# Side-chain replacements in a nanobody against Chlamydia C10C_0451

Target, the Chlamydia UPF0235 protein C10C_0451 (possibly a single domain): MDNSWVLQVKVTPKARENKIMGFDGEILKVRVTEAPEKGRANDAVISLLAKTLSLPRRDVTLISGESSRNKKFLLPNKVQDIIFSWIKNA

Starting nanobody: QVQLVESGGGLVQPGGSLRLSCAASGFTISSAASSWVRQAPGEGFEWVSSIFRDGSVDDGDSAKGRFTTSRDDAKNTLYLQMSNLQPEDTGVYYCATLRVDSGGYLRLSWGQGTQVTVSS

Predicted complex (target, then binder):
């Protein structure tokens, strides 16, 4: 079976910085500077996740919430432990 | 159904030792990242240690030199071996896991906790 998994994200657009803020429960909080319109915030979140996880952008797939601040991304199994390490100080 | 059950707490004198257990059911403990977390009366939660899927351990300041975290995959159980316990180690000790469920989503689970009391 494919080893992909789903990350739930809450996005704050028009923030002062692009930053991964940490987890609130099972939901990753993320800030981006881009406005939410025309997919700009979506592209910013994809780029931020890809950069932080050392993934090509094509491996970060928006599967839900294109026009919502509550989004779901499909990610490869290989980054799962990196994500787990972000939880210990939430 | 996922369940985490802590045990092994109790009353010990300063300098004493305890081994805490966290028995997991409904998922394979080695497929999850797990943590020990404690809470003293009237205080917030303090992270004690984490063990990752590959077995690597990251210790908090309270654990370094005194506590050892381990996992027995055959028994599906997480352990915290505590030594040289002091009154400030008093509190409720929880295990928590972050895992991917059958639908592919991250899930956080906590046990009910086990009381550790260090007092003369």
């Amino acid at each position: 079976m494919d080893n992909s998994w789903v990350l739930q994200v809450k996005v704050t657009p028009k923030a002062r910085e692009n930053k991964i803020m940490g987890f609130d429960g099972e939901i990753l909080k993320v800030r981006v500077t881009e406005a939410p319109e025309k997919g700009r915030a979506n592209d910013a979140v994809i780029s931020l996740l890809a950069k932080t996880l050392s993934l090509p952008r094509r491996d970060v797939t928006l599967i839900s919430g294109e026009s919502s601040r509550n989004k779901k991304f499909l990610l490869p199994n290989k980054v799962q432990d990196i994500i787990f390490s972000w939880i210990k100080n939430a | 159904q996922v369940q985490l059950v802590e045990s092994g707490g109790g009353l010990v004198q300063p300098g004493g030792s305890l081994r805490l257990s966290c028995a997991a059911s409904g998922f394979t403990i080695s497929s999850a990242a797990s943590s020990w977390v404690r809470q003293a009366p009237g205080e917030g939660f303090e992270w004690v240690s984490s063990i990752f899927r590959d077995g690597s351990v990251d210790d908090g300041d309270s654990a370094k030199g005194r506590f050892t975290t381990s996992r027995d995959d055959a028994k599906n159980t997480l352990y915290l071996q505590m030594s040289n316990l002091q009154p400030e180690d008093t509190g409720v000790y929880y295990c928590a896991t972050l895992r991917v469920d059958s639908g592919g989503y991250l899930r956080l689970s906590w046990g009910q906790g086990t009381q550790v009391t260090v007092s003369s």

The site comprised a helical face of the target (Asn77 to Lys88), neighboring strands (Trp5, Val6, Gln8, Phe23, Lys72) and a loop bearing Glu26. The nanobody's CDR1 and CDR2 met the helix, while CDR3 also reached the strands and loop. Both chains are numbered sequentially.

Each trial altered the best nanobody so far, called the parent. All structures and outcomes were predicted, and none was checked by experiment.

## 1. Leu106→Asn

Leu106→Asn in CDR3 greatly decreased predicted affinity. Leucine had rested against target Trp5 and Phe23, whereas the variant could not be placed reliably. A polar amide was probably a poor partner for these aromatic rings.

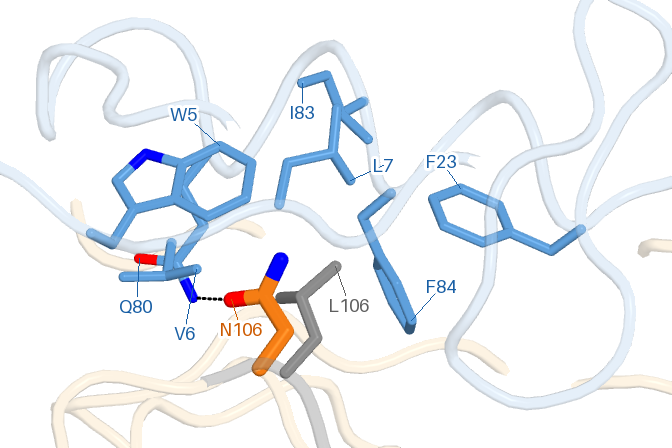
Leu106→Asn near target Trp5 and Phe23, with the old side chain gray, the new one orange and target residues blue. Dashes in these pictures mark polar contacts in a single prediction; the description keeps to bonds found in a majority of the models.

## 2. Leu98→Gly

Leu98→Gly in CDR3 strengthened the modelled interaction, and this variant became the parent. Leucine had contacted target Phe84 and Ile87; glycine only grazed Gln80 and Phe84. Binder Phe52 also lost contact with Phe84, but Ala33 and the Arg53 backbone gained contacts with target Asp81, and Leu106 formed a backbone hydrogen bond with target Val6. Removing bulk may have let the loops settle more closely.

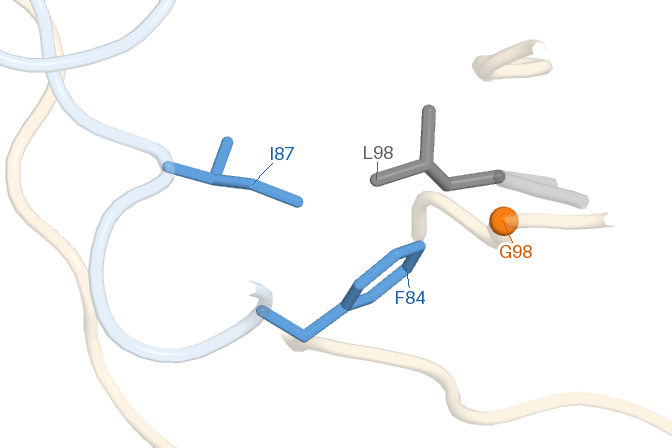
Leu98→Gly with target Phe84 and Ile87.

## 3. Tyr105→Arg

Tyr105→Arg in CDR3 was computed to be highly unfavorable. Tyrosine had lain against target Val6, Gln8 and Lys72, hydrogen-bonding to the lysine. No dependable binding arrangement emerged with arginine, possibly because it replaced that bond with a repelling positive charge.

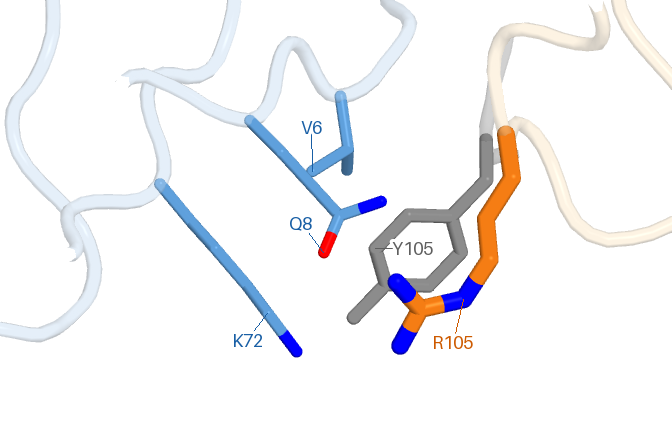
Tyr105→Arg with target Val6, Gln8 and Lys72.

## 4. Ser34→Gly and Leu108→Phe

Together, Ser34→Gly in CDR1 and Leu108→Phe in CDR3 greatly increased predicted affinity, and both entered the parent. Position 34 only brushed target Phe84, before and after. Phe108 kept leucine's contacts with target Phe23, Glu26 and Phe84 and its backbone hydrogen bond to Glu26, while also reaching Gly25 and Ile87. Binder Leu106 lost its Val6 bond and Phe23 contact. The larger ring plausibly filled this mostly nonpolar patch better, although neither replacement was tried alone.

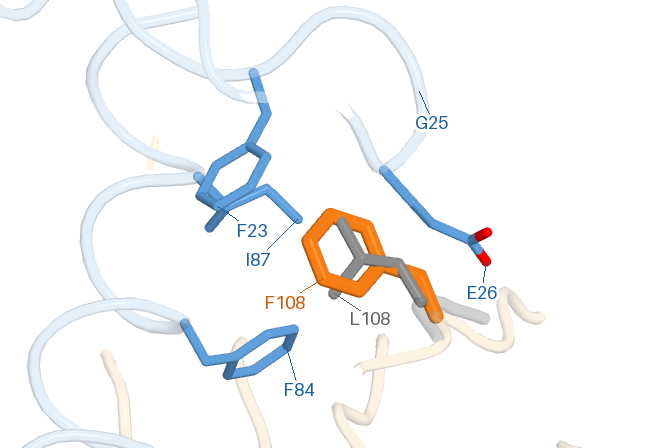
Leu108→Phe with target Phe23, Gly25, Glu26, Phe84 and Ile87.

## 5. Thr97→Phe

The predicted effect of Thr97→Phe in CDR3 was negative. Both residues made only marginal contact with target Phe84, and binder Leu106 regained its backbone bond to target Val6. The contacts did not explain the loss.

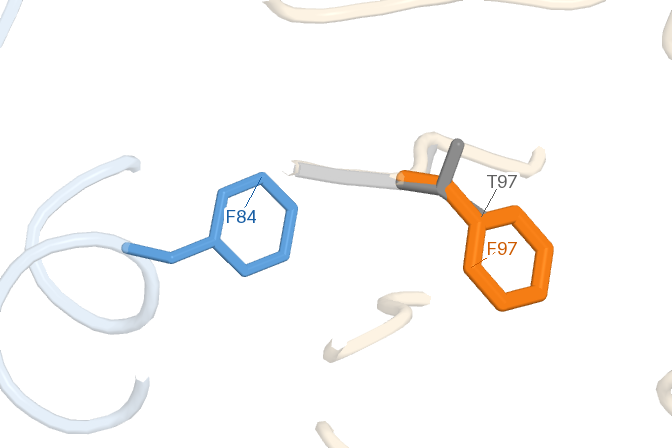
Thr97→Phe with target Phe84.

## 6. Tyr105→Lys

With Tyr105→Lys, the modelled interaction became weaker. Lysine retained contact with target Val6 and Gln8 and hydrogen-bonded to Gln8. However, the bond to target Lys72 gave way to a close approach of like charges, which probably outweighed that gain.

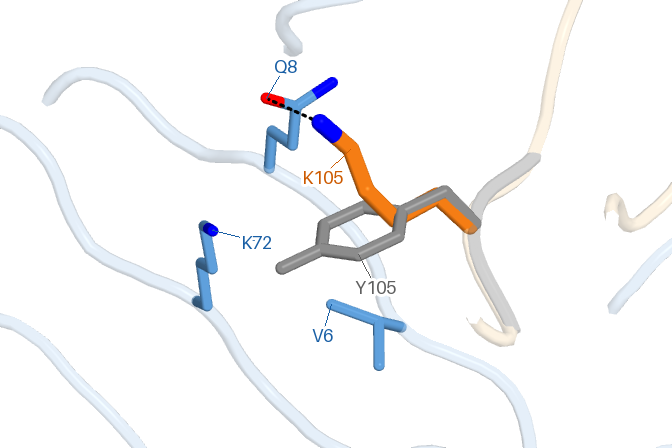
Tyr105→Lys with target Val6, Gln8 and Lys72.

## 7. Gly98→Tyr

The Gly98→Tyr variant was predicted to bind much worse. Tyrosine restored contact with target Phe84 and Ile87, but the nanobody shifted, and its Ala33, Ser35 and Leu106 lost contact with target Asp81, Phe84 and Trp5, respectively. As with leucine, bulk here appeared to hinder the surrounding fit.

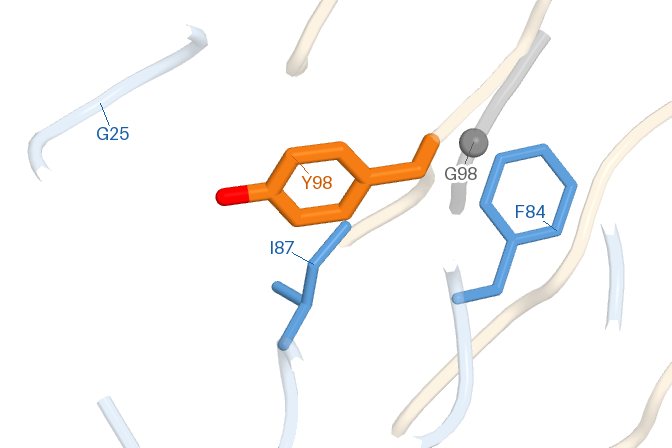
Gly98→Tyr with target Gly25, Phe84 and Ile87.

## 8. Gly104→Ala and Tyr105→Ser

Combining Gly104→Ala and Tyr105→Ser in CDR3 sharply decreased predicted affinity. Alanine preserved the backbone hydrogen bond to target Val6, but serine scarcely reached Val6 and lost Gln8 and Lys72. The missing tyrosine was the likelier cause, though the two effects were not separated.

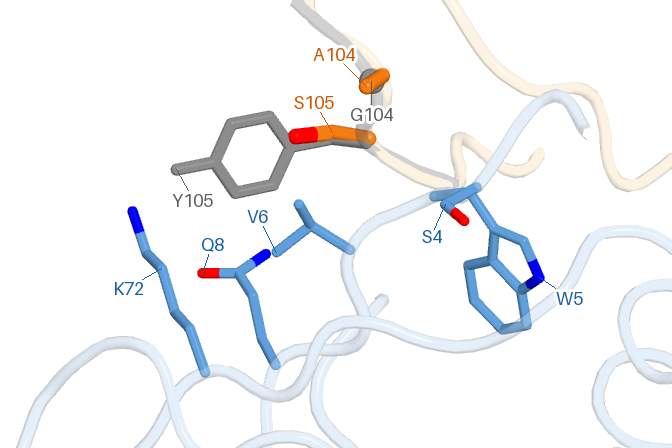
Gly104→Ala and Tyr105→Ser with target Val6, Gln8 and Lys72.

## 9. Arg53→Lys

Arg53→Lys in CDR2 had a large negative predicted effect. Arginine had formed a salt bridge with target Asp81 and hydrogen-bonded to the side chain and backbone of Asn77. Lysine bonded to Gln80 and still touched Asp81, but lost the bridge and the Asn77 bonds. Charge alone thus seemed insufficient without arginine's branched hydrogen-bonding tip.

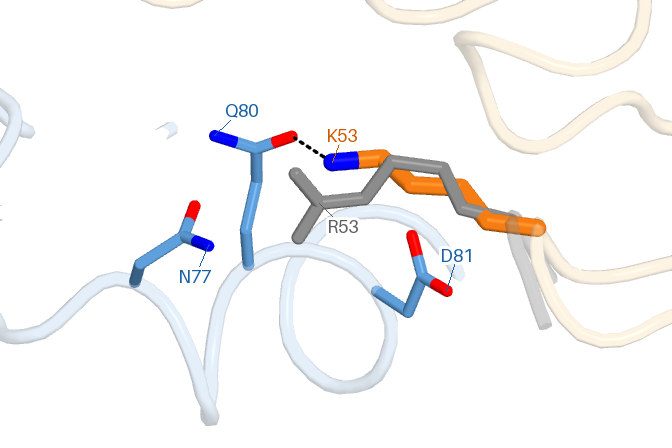
Arg53→Lys with target Asn77, Gln80 and Asp81.

## 10. Phe108→Arg

Phe108→Arg made the modelled interaction far weaker. Arginine kept only the contact with target Phe23, losing Gly25, Glu26, Phe84 and Ile87, and formed no salt bridge with Glu26. The patch apparently suited a hydrophobic ring better than a flexible, charged chain.

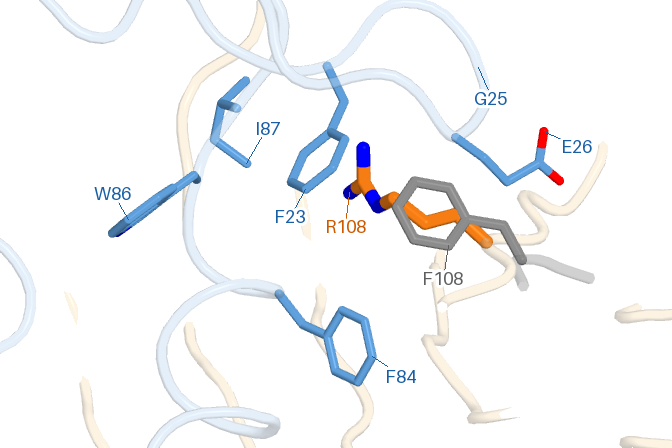
Phe108→Arg with target Phe23, Gly25, Glu26, Phe84 and Ile87.

## 11. Ser35→Arg and Phe52→Pro

Ser35→Arg in CDR1 with Phe52→Pro in CDR2 was computed to be unfavorable. Arg35 kept serine's contact with target Phe84 and added hydrogen bonds to the backbone of Ser85 and Ile87. Phe52 had covered target Asp81, Ile82 and Ser85, whereas proline reached only Asp81. Binder Arg107 also lost its salt bridge with target Glu26. These losses may have outweighed the new bonds.

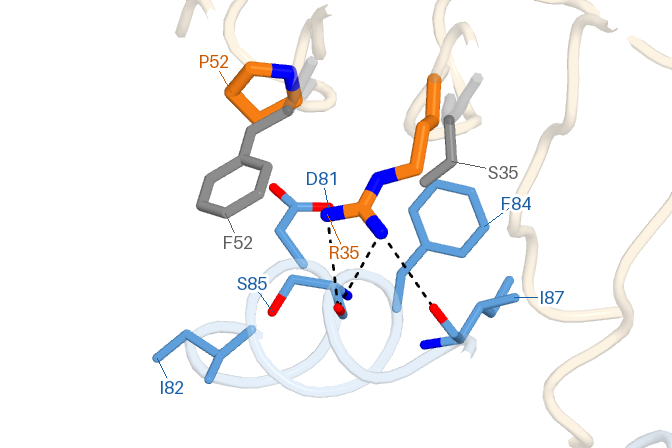
Ser35→Arg and Phe52→Pro with target Asp81, Ile82, Phe84, Ser85 and Ile87.

## 12. Phe52→Gln and Arg107→Leu

Predicted affinity fell steeply with Phe52→Gln and, in CDR3, Arg107→Leu. Glutamine retained target Asp81 but lost Ile82 and Ser85. The uncharged leucine could not form the salt bridge and hardly met target Glu26. Either loss could have contributed.

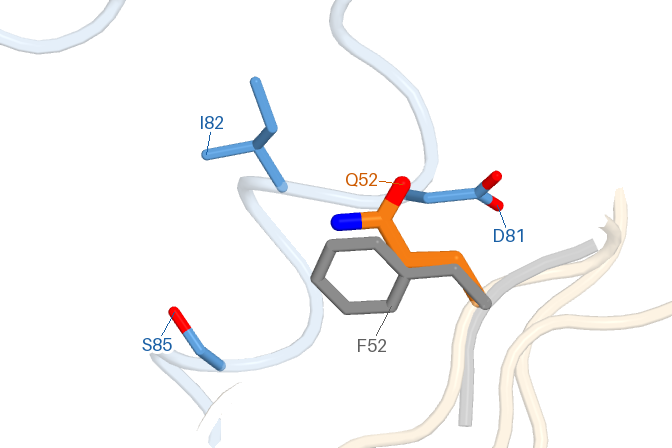
Phe52→Gln with target Asp81, Ile82 and Ser85.

## 13. Arg53→Tyr

The Arg53→Tyr variant was predicted to bind far worse. Tyrosine lay against target Gln80 and Asp81 and hydrogen-bonded to Gln80, but lacked the salt bridge and Asn77 bonds. Binder Asp54 also came close to the like-charged Asp81. As with lysine, a bond to Gln80 seemed a poor substitute for arginine's network.

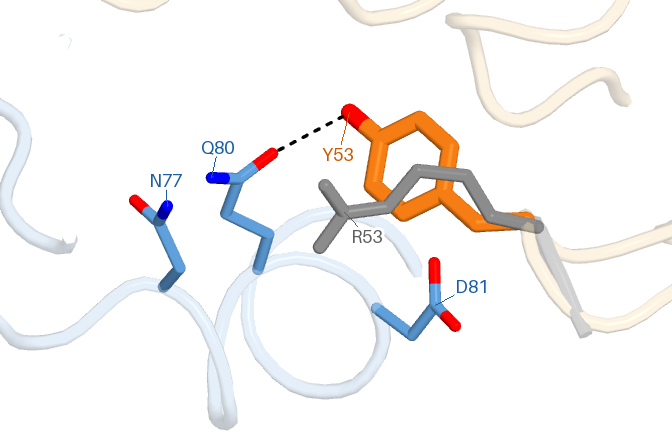
Arg53→Tyr with target Asn77, Gln80 and Asp81.

## 14. Ser35→Asn

Ser35→Asn greatly weakened the modelled interaction. Asparagine touched target Ile87 instead of Phe84, while binder Ala33 lost target Asp81, Arg107 its Glu26 salt bridge and Phe108 its Gly25 contact. Arg35 had been accompanied by some of the same losses, suggesting that larger side chains here disturbed their neighbors.

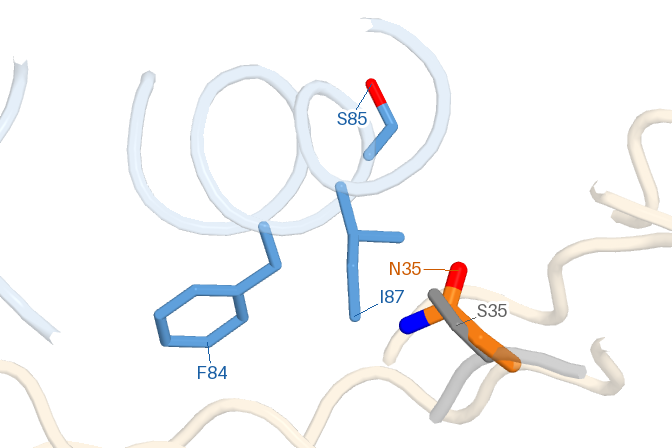
Ser35→Asn with target Phe84, Ser85 and Ile87.

## 15. Tyr105→Asn

The predicted effect of Tyr105→Asn was strongly negative. Like serine, asparagine only skimmed target Val6. Although able to hydrogen-bond, it was presumably too short to reach Gln8 and Lys72.

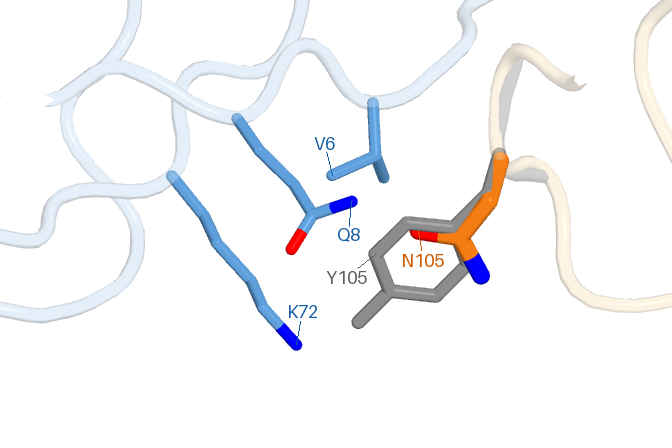
Tyr105→Asn with target Val6, Gln8 and Lys72.

## 16. Phe52→Val and Gly104→Pro

Phe52→Val with Gly104→Pro was computed to be very unfavorable. Valine lost target Ile82 and Ser85, keeping only Asp81. Proline retained the backbone bond to target Val6 and added packing there, but binder Arg107 lost target Glu26 and the Arg53 backbone lost its bond to Asp81. Reduced helix coverage or a stiffer CDR3 could have been responsible.

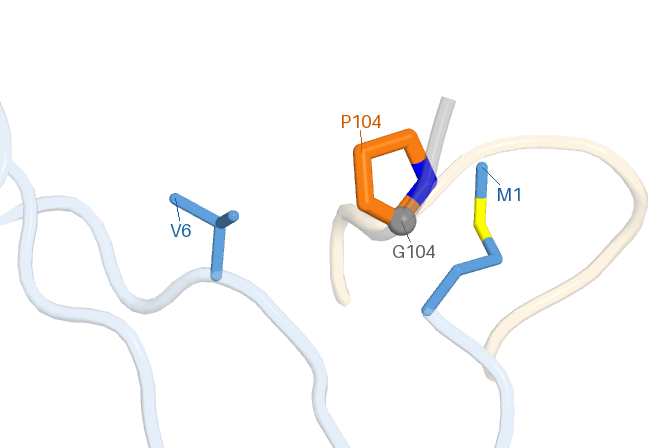
Gly104→Pro with target Met1 and Val6.

## 17. Ala33→Ser and Tyr105→Arg

Ala33→Ser in CDR1 together with Tyr105→Arg greatly decreased predicted affinity. Serine kept alanine's contact with target Phe84 and hydrogen-bonded to Asp81. Arginine lost tyrosine's contacts and sat near the positive target Lys72, and the nanobody moved. Since Arg105 alone had fared poorly, it was the probable cause.

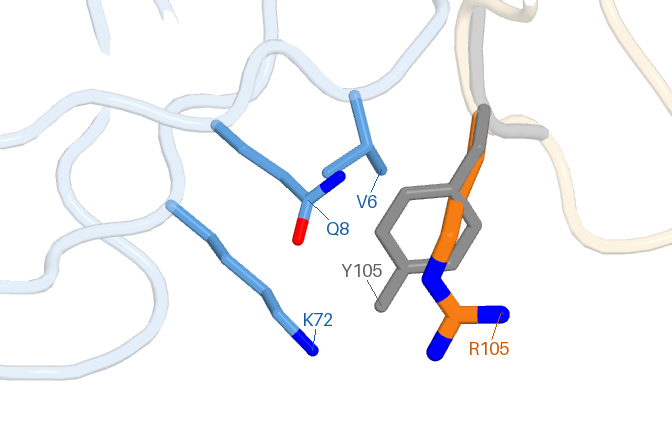
Tyr105→Arg with target Val6, Gln8 and Lys72.

## 18. Tyr105→Trp

With Tyr105→Trp, the nanobody was predicted to bind much worse. Tryptophan still contacted target Val6, Gln8 and Lys72 but made no hydrogen bond to the lysine. Aromatic packing appeared insufficient without tyrosine's hydroxyl, although the larger ring may also have fitted less well.

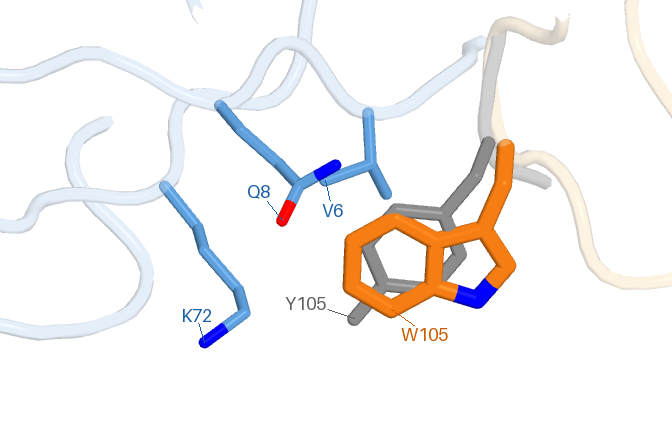
Tyr105→Trp with target Val6, Gln8 and Lys72.

## Final design and requirements of the site

The best design came from trial 4 and carried Ser34→Gly, Leu98→Gly and Leu108→Phe. Its interface was modelled with confidence, and its predicted affinity was far above that of the starting nanobody.

Final nanobody: QVQLVESGGGLVQPGGSLRLSCAASGFTISSAAGSWVRQAPGEGFEWVSSIFRDGSVDDGDSAKGRFTTSRDDAKNTLYLQMSNLQPEDTGVYYCATGRVDSGGYLRFSWGQGTQVTVSS

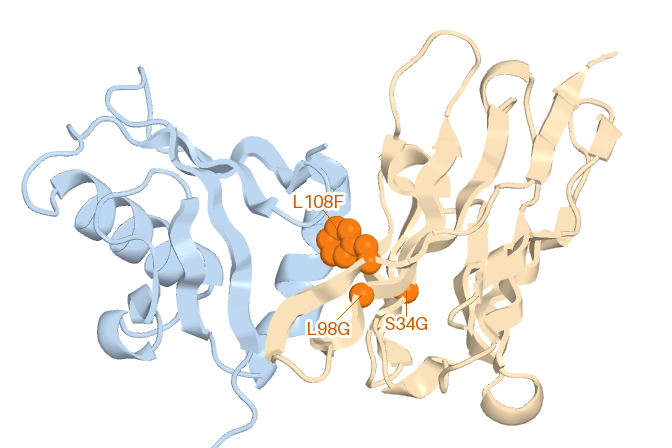
The final complex, with the target pale blue, the binder pale orange and side chains differing from the start as orange spheres.

The predictions favored hydrophobic binder residues over the target's aromatic patch: leucine at 106 against Trp5 and Phe84, and phenylalanine at 108 between Phe23 and Ile87. Nearby, they favored small residues, glycine at 98 and serine at 35.

Polar contacts appeared to need specific side chains: arginine at 53 for target Asn77 and Asp81, and tyrosine at 105 to cover target Val6 and Gln8 while bonding to Lys72. Binder Phe52 on the helix, Arg107 opposite target Glu26 and Gly104 beside target Val6 also seemed worth keeping, although they were replaced only in combinations. Binder Trp47 and Asp58 engaged target Lys88, and Val100 met Trp5 and Gln80, but these were never varied.

The predictions disfavored bulk at binder positions 97 and 98, polar or charged residues at 106 and 108, and short side chains at 105 or positive ones facing target Lys72.